The target is a Rap1a immunity protein domain-containing protein from Bosea sp. BK604.

Target sequence: MRRWLALAGFVAVMVTATSARAEMAAKLWLERYDAAGDGKPVYEIQIRSIENGISWVQASLKTEKTICPPGNLVLQDKQIVSILREASRRNPDIADAPLGAALFYSLRGVFPCDKR

Starting antibody Fv, numbered sequentially along each chain: VH: EVQLQESGPSLVKPSQTLSLTCSVTGDSVTSGQWSWIRKFPGNKLEYMGYIYDDGDTDYHPSLKSRISITRDTSKNQYYLQLNSVTTEDTATYYCASSGGKVWGAGTTVTVSS VL: DIVLTQSPATLSVTPGDSVSLSCRASQSVDMLLHWYQQKSHESPRLLIKYANTLMSGIPSRFSGSGSGTDFTLSINSVETEDFGMYFCQQSISNLPTFGGGTKLEIK

The two are predicted to dock like this:
């Protein structure tokens, strides 16, 4: 006999966790990261996944992309966090933005595309 | 509740130094960033510069040679110093918190003989 | 060096009219464009952040739209308390810049 209740419970938990993290401002995310201790890898995987998503969208934009990293640069997870932290420190509008938008603005600031 | 209040002279002679104080309550001057903004006659607004949480500053390029923004963390104040003023520096000066969320009431400074 | 050009410079309306104020950036500011109101003898008040996010306590008759270089502040059914100056401000660069302002005045 199959138990469909376990699948429904799994989906509900996943949706709740995703919703809470998707609305978090970069400043709050950084505070929780700093306090996470042994939990830091969970935050690092999350921000790397967001960076990967941004990179896929940027690659699809061709000449309209706004983030132009050098060569085949692959950022380490802690480098992504550092980029977010410095941008958030210098720009309170990035600090207050939702994490995904904040990371996008942070990456654009560090890797601007050449003007022609 | 964060509150900011400017203080300083309302009249400064040309070639002198304009010095203003912003007193902050409800937050620390070492938390976030703090700015000076001025409004000229004719309603033009200009960000003059910022002081960051670590004490670093960024200034408007046209002011960089004569502006200084500093702070005193024990008094929870930050300061504007503008050297060699001219009549073109006549404006209402505001201090403001991170992201322009809270502004002081403003202080009008006239530069004339 | 990001220049924000606001138009019109002056907008004369009767209470109850709906209006739109324009802000154009000399280069893309993405969504980092914010709107302020300044009434006579008052400090600027933040209305909208991130082009379209209404600040807490601001009436819902205010709204913002746009991204990149073209932005609009809209006021549905202007009330007498809405007259004053409106400024756009960008924060994509380290040092923000303001537009020249639009004066909203009673006809």
């Amino acid at each position: 006999m199959r138990r469909w209740l376990a699948l429904a419970g799994f989906v509900a938990v996943m949706v709740t966790a995703t919703s809470a993290r998707a609305e978090m401002a970069a400043k709050l995310w950084l505070e929780r990261y700093d306090a996470a201790g042994d939990g830091k890898p969970v935050y690092e995987i999350q921000i790397r996944s967001i960076e990967n998503g941004i990179s896929w969208v940027q690659a699809s934009l061709k000449t309209e992309k706004t983030i132009c990293p050098p060569g085949n640069l692959v950022l380490q997870d802690k480098q992504i966090v550092s980029i977010l932290r410095e941008a958030s420190r210098r720009n309170p509008d990035i600090a207050d933005a939702p994490l995904g938008a904040a990371l996008f603005y942070s990456l654009r600031g560090v890797f601007p595309c050449d003007k022609r | 509740e964060v509150q900011l209040q400017e203080s300083g002279p309302s009249l400064v002679k040309p070639s002198q130094t304009l010095s203003l104080t912003c007193s902050v309550t409800g937050d620390s001057v070492t938390s976030g960033q703090w700015s000076w903004i001025r409004k000229f006659p004719g309603n033009k607004l200009e960000y003059m510069g910022y002081i960051y949480d670590d004490g670093d500053t960024d200034y408007h390029p046209s002011l960089k040679s004569r502006i200084s923004i500093t702070r005193d963390t024990s008094k929870n104040q930050y300061y504007l110093q503008l050297n060699s003023v001219t009549t073109e520096d006549t404006a209402t000066y505001y201090c403001a918190s991170s992201g322009g969320k809270v502004w002081g009431a403003g202080t009008t400074v006239t530069v004339s003989s | 060096d990001i220049v924000l050009t606001q138009s019109p410079a002056t907008l004369s309306v009767t209470p109850g009219d709906s209006v739109s104020l324009s802000c154009r950036a000399s280069q893309s500011v993405d969504m980092l464009l914010h709107w302020y109101q300044q009434k006579s003898h008052e400090s600027p008040r933040l209305l909208i952040k991130y082009a379209n996010t209404l600040m807490s306590g601001i009436p819902s008759r205010f709204s913002g739209s746009g991204s990149g270089t073209d932005f609009t502040l809209s006021i549905n059914s202007v009330e007498t308390e809405d007259f004053g100056m409106y400024f756009c401000q960008q924060s994509i660069s380290n040092l923000p810049t303001f537009g020249g302002g639009t004066k909203l005045e009673i006809k």

All structures and binding outcomes described here are computed predictions rather than measurements.

The first variant combines heavy G99N with light Y50W (residues without a chain name belong to the target). Heavy G99, in CDR-H3, grazes P92 and D93, while light Y50, in CDR-L2, rests on D93 and A97 and hydrogen-bonds to the D93 backbone. Of the two designs, the starting one is by far the better predicted binder and remains the current lead. The asparagine adds little, and the tryptophan keeps the hydrogen bond but stops packing against D93. Two light-chain contacts with R108 also disappear, perhaps because the larger ring displaces the chain.

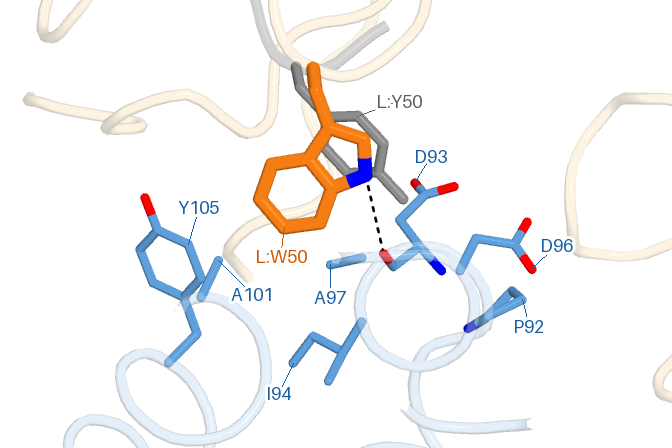
Light Y50W near D93 and A97, with the old side chain gray, the new one orange and target residues blue. Each close-up shows one of several predicted models, with close polar atoms joined by dashes; some don't hold up in repeat predictions, and the text doesn't count them.

Heavy Y52I replaces a CDR-H2 tyrosine lying against R90, and heavy G99E replaces the glycine near P92. Swapped into the current lead, they scarcely alter predicted binding and are dropped. Isoleucine reaches both R89 and R90 and glutamate meets P92, but losing the salt bridge from heavy K101 to D96 may offset these gains.

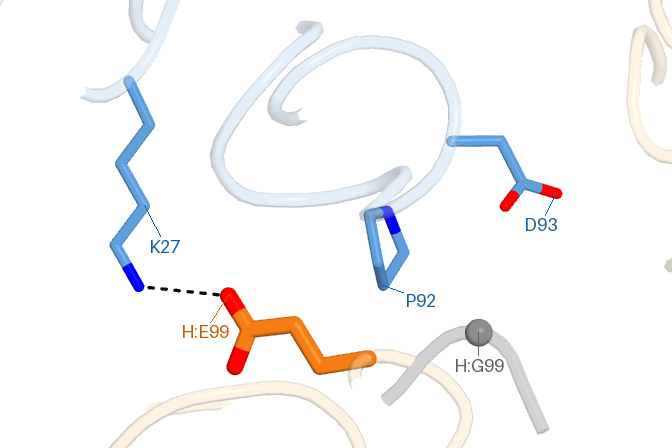
Heavy G99E with K27, P92 and D93.

The next variant carries heavy D53E and light S91V. The aspartate pairs with R89, and the CDR-L3 serine hydrogen-bonds to D93 and, through its backbone, to N91. The replacements render the modelled binder far less sticky and are discarded. The variant cannot be placed reliably on the target, so its contacts offer no explanation.

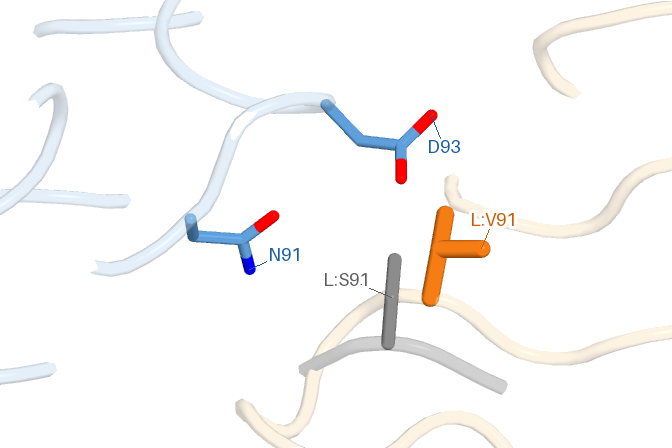
Light S91V with N91 and D93.

Heavy K101A replaces the CDR-H3 lysine paired with D96, and light M31N a CDR-L1 methionine that brushes Y105. Between this variant and the current lead, the prediction favors the lead. Asparagine gains a hydrogen bond to Y105, apparently too little to repay the salt bridge that alanine cannot make.

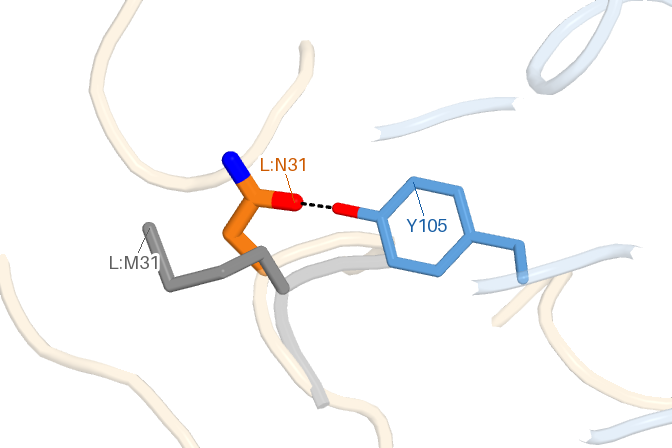
Light M31N beside Y105.

Heavy Y52M and light Y50H exchange two tyrosines, the first against R90 and the second against D93 and A97. Together they boost predicted binding, and the variant becomes the current lead. Flexible methionine spans R89 and R90, while histidine retains the bond to the D93 backbone and lies against D96 and A97. The smaller ring may help light K49 form its new bridge to D96, although neither replacement can be credited alone.

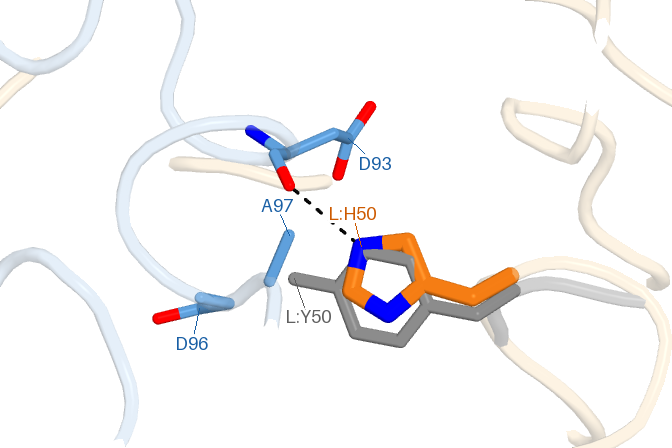
Light Y50H near D93, D96 and A97, with the old binder laid onto the new pose.

Heavy D54Q and light D30G remove two acids, one paired with R89, the other paired with R108 and touching Y105. They make the modelled binder stickier and are both kept. Glutamine rests against R89, and glycine only skims Y105. Heavy D56 now bridges to R89 and light I92 reaches Y105, which suggests that neighbors settle in to compensate.

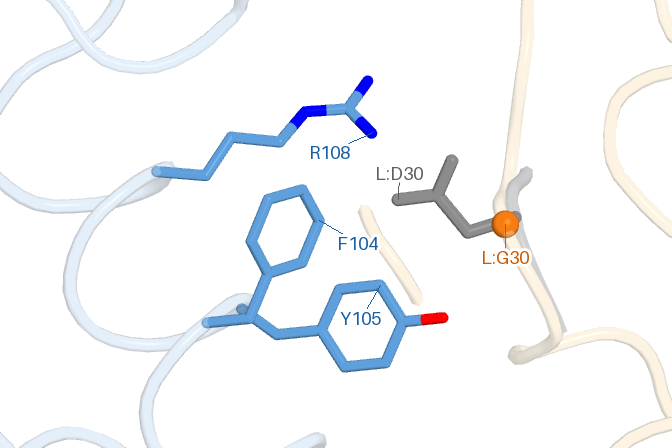
Light D30G with F104, Y105 and R108.

Heavy Q54D and light H50Y restore starting residues where glutamine touches R89 and histidine touches D93, D96 and A97. Of the two designs, the current lead is expected to bind better. Tyrosine reproduces the histidine's contacts, and heavy D54 regains its bridge to R89, but heavy D53 loses its own. The adjacent acids may compete for one arginine.

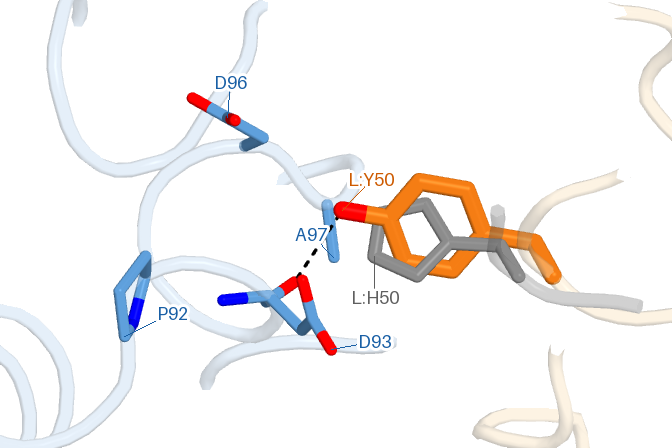
Light H50Y with D93, D96 and A97.

Heavy S98A alters a CDR-H3 serine resting on P92, and light G30T the glycine near Y105. Introduced into the current lead, they leave predicted binding about the same and are not retained. Alanine still meets P92, so the hydroxyl seems dispensable. Threonine gains contact with R108, possibly balancing the loss of light S28's bond to R108 and of two contacts with Y105.

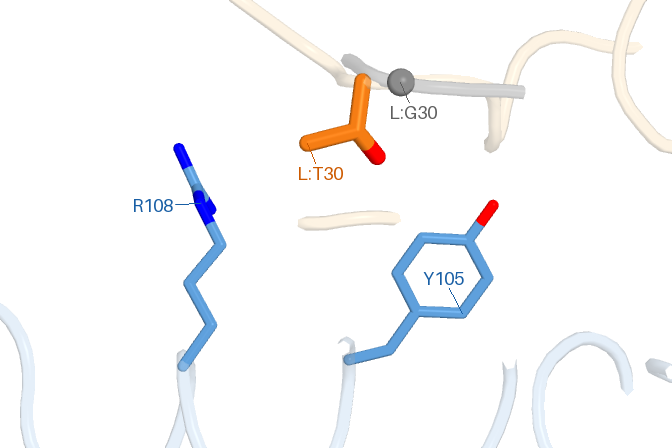
Light G30T with Y105 and R108.

Light G30T is then paired with heavy Q54D, changing the glycine near Y105 and the glutamine against R89. This combination leaves the modelled binder less sticky and is set aside. Threonine touches Y105 and R108, but the backbone bonds that light M31 and S28 make to them are lost. Heavy D54 again takes R89 at a neighbor's expense, this time heavy D56, which suggests that an acid here is surplus.

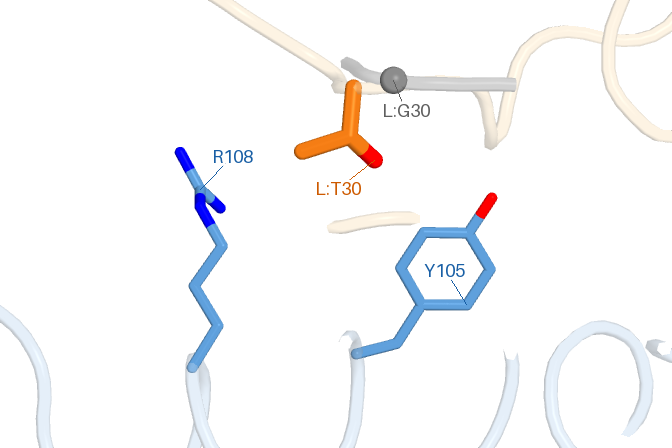
Light G30T beside Y105 and R108.

Light S28D changes a CDR-L1 serine whose backbone bonds to R108, and light K49R a framework lysine paired with D96. Here the better predicted binder is the variant, which becomes the current lead. Aspartate keeps the backbone bond and adds a salt bridge to R108. Arginine bridges both D93 and D96 and bonds to the P92 backbone, its broad guanidinium group plausibly suiting this cluster of oxygen atoms.

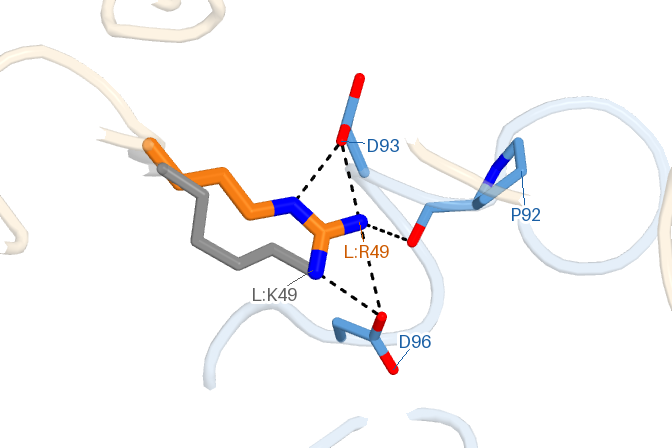
Light K49R with P92, D93 and D96.

Heavy M52Y and light D28S revert the methionine against R90 and the aspartate paired with R108. They make little difference to computed binding, and the current lead stands. Tyrosine still covers R90, and serine keeps the backbone bond without the salt bridge. That bridge thus seems optional, hinting that light R49 supplies more of the preceding gain.

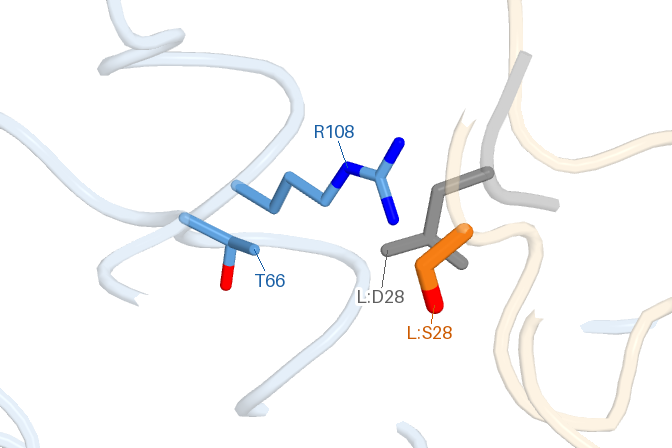
Light D28S with T66 and R108.

Heavy D56W replaces a CDR-H2 aspartate bridging R89 and R90, while light V29I enlarges a valine at the edge of R108. The modelled binder becomes far less sticky, and neither is kept. Isoleucine remains peripheral. Tryptophan lies against R90 but cannot pair with its charge, and heavy D53 and Q54 both lose R89, so disruption around the two arginines is the likely cause.

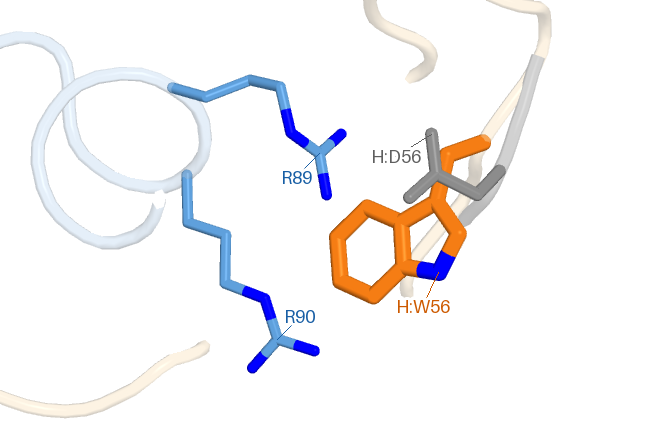
Heavy D56W with R89 and R90.

Light D28T and light I92K change the aspartate paired with R108 and a CDR-L3 isoleucine lying against Y105 and R108. Of the two designs, the current lead is predicted to bind better. Threonine loses both the salt bridge and the backbone bond, while lysine gives up Y105 and brings a positive charge close to R108, where it is probably repelled.

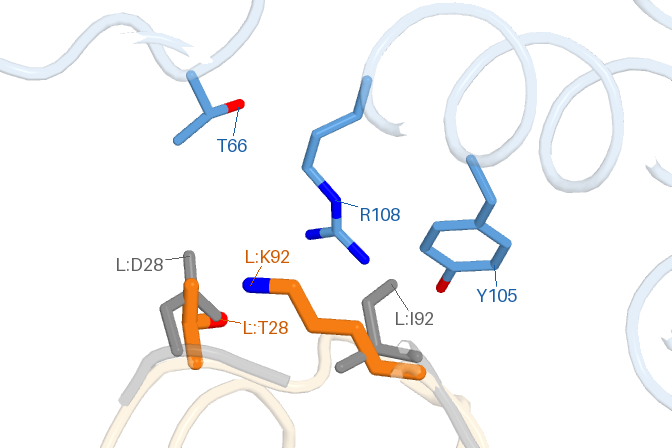
Light I92K and light D28T with T66, Y105 and R108.

Heavy D53N neutralizes an aspartate paired with R89, and heavy G99L adds a side chain beside P92. Placed in the current lead, they leave expected binding essentially unchanged and are not adopted. Asparagine holds R89 by a hydrogen bond, and leucine rests on N91 and P92. The added packing may make up for lost charge pairs, including that of light D28 with R108.

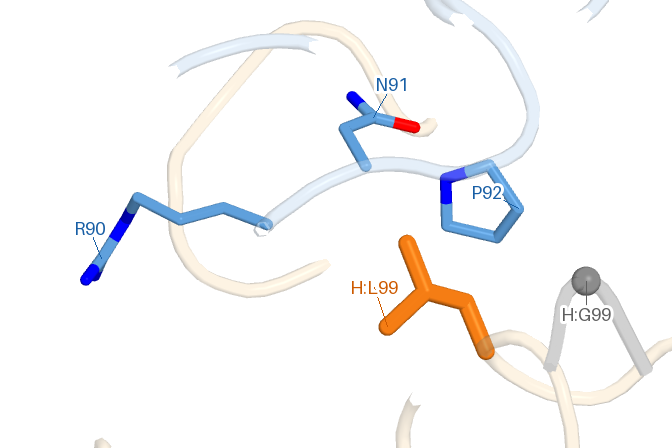
Heavy G99L near R90, N91 and P92, with the old binder laid onto the new pose.

Light H34R and light H50Y replace a CDR-L1 histidine hydrogen-bonded to D93 and the CDR-L2 histidine against D93 and A97. They render the modelled binder stickier, and the variant becomes the current lead. Arginine forms a salt bridge with D93, and tyrosine bonds to the backbones of both D93 and A97. These gains apparently outweigh the lost bridges from heavy D56 to R90 and heavy K101 to D96. Since light H50Y also appears in an earlier losing variant, its value may depend on its neighbors.

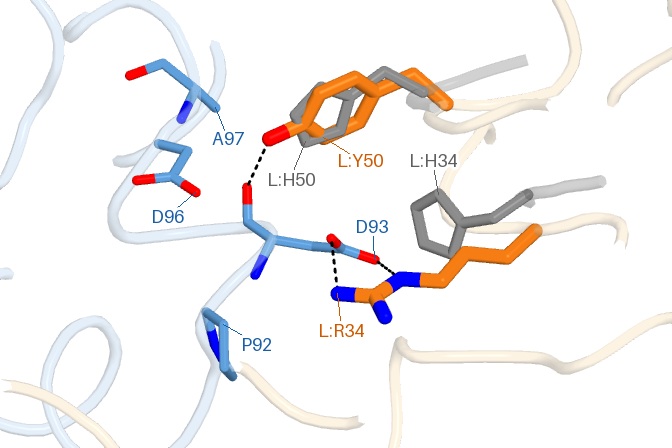
Light H50Y and light H34R with D93, D96 and A97.

Heavy D53N returns alongside light L32N, altering the aspartate paired with R89 and a CDR-L1 leucine against Y105. The current lead is much the better predicted binder of the two. The asparagines respectively hydrogen-bond to R89 and touch Y105, so the contacts hardly explain so large a drop. Because heavy D53N is tolerated in another setting, a polar amide may be a poor substitute for leucine against the aromatic ring.

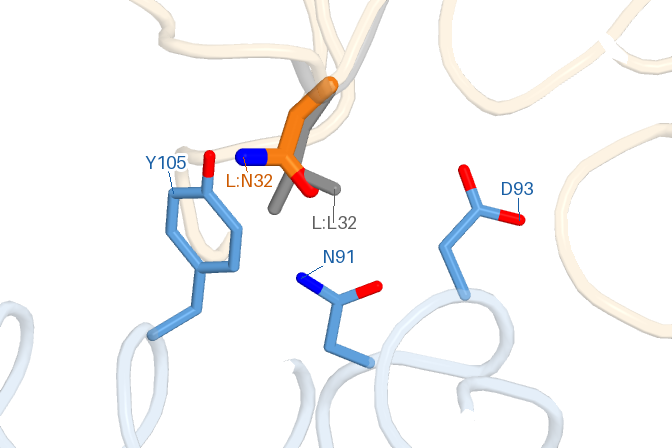
Light L32N with N91, D93 and Y105.

The best design overall carries heavy Y52M and D54Q with light S28D, D30G, H34R and K49R, light position 50 having returned to tyrosine. It is predicted to bind far better than the starting design, through a confidently modelled interface.

Final sequences: VH: EVQLQESGPSLVKPSQTLSLTCSVTGDSVTSGQWSWIRKFPGNKLEYMGYIMDQGDTDYHPSLKSRISITRDTSKNQYYLQLNSVTTEDTATYYCASSGGKVWGAGTTVTVSS VL: DIVLTQSPATLSVTPGDSVSLSCRASQDVGMLLRWYQQKSHESPRLLIRYANTLMSGIPSRFSGSGSGTDFTLSINSVETEDFGMYFCQQSISNLPTFGGGTKLEIK

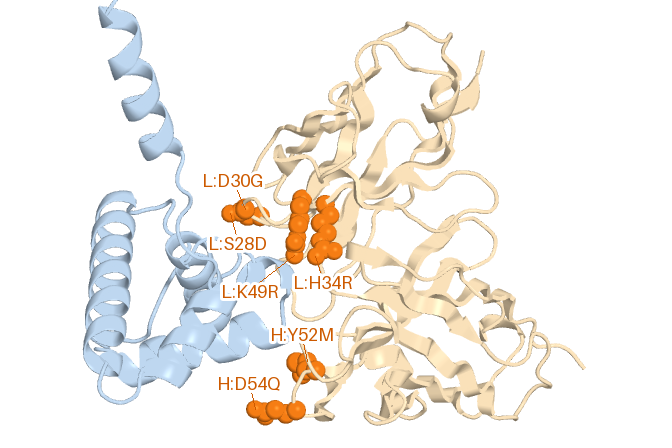
The final complex, with the target pale blue, the binder pale orange and side chains that differ from the start as orange spheres.

The predictions favor a binder that matches three patches on this target, although paired replacements leave each position's share an inference. The acidic patch at D93 and D96 is best met by arginines at light 34 and 49, supported by hydrogen bonds from light Y50 and S91. The basic pair R89 and R90 suits aspartates at heavy 53, 56 and 58, a neutral glutamine at heavy 54 and a packing side chain such as methionine or tyrosine at heavy 52, with heavy Q33 and S98 covering nearby P92. Around Y105 and R108, the predictions favor hydrophobic residues at light 32 and 92, glycine at light 30, and aspartate or serine at light 28 to preserve the backbone bond.

The poorer predicted variants argue against tryptophan at light 50 or heavy 56, an extra acid at heavy 54, a positive charge beside R108 and a polar residue at light 32. They also counsel against trimming heavy K101 or combining heavy D53E with light S91V.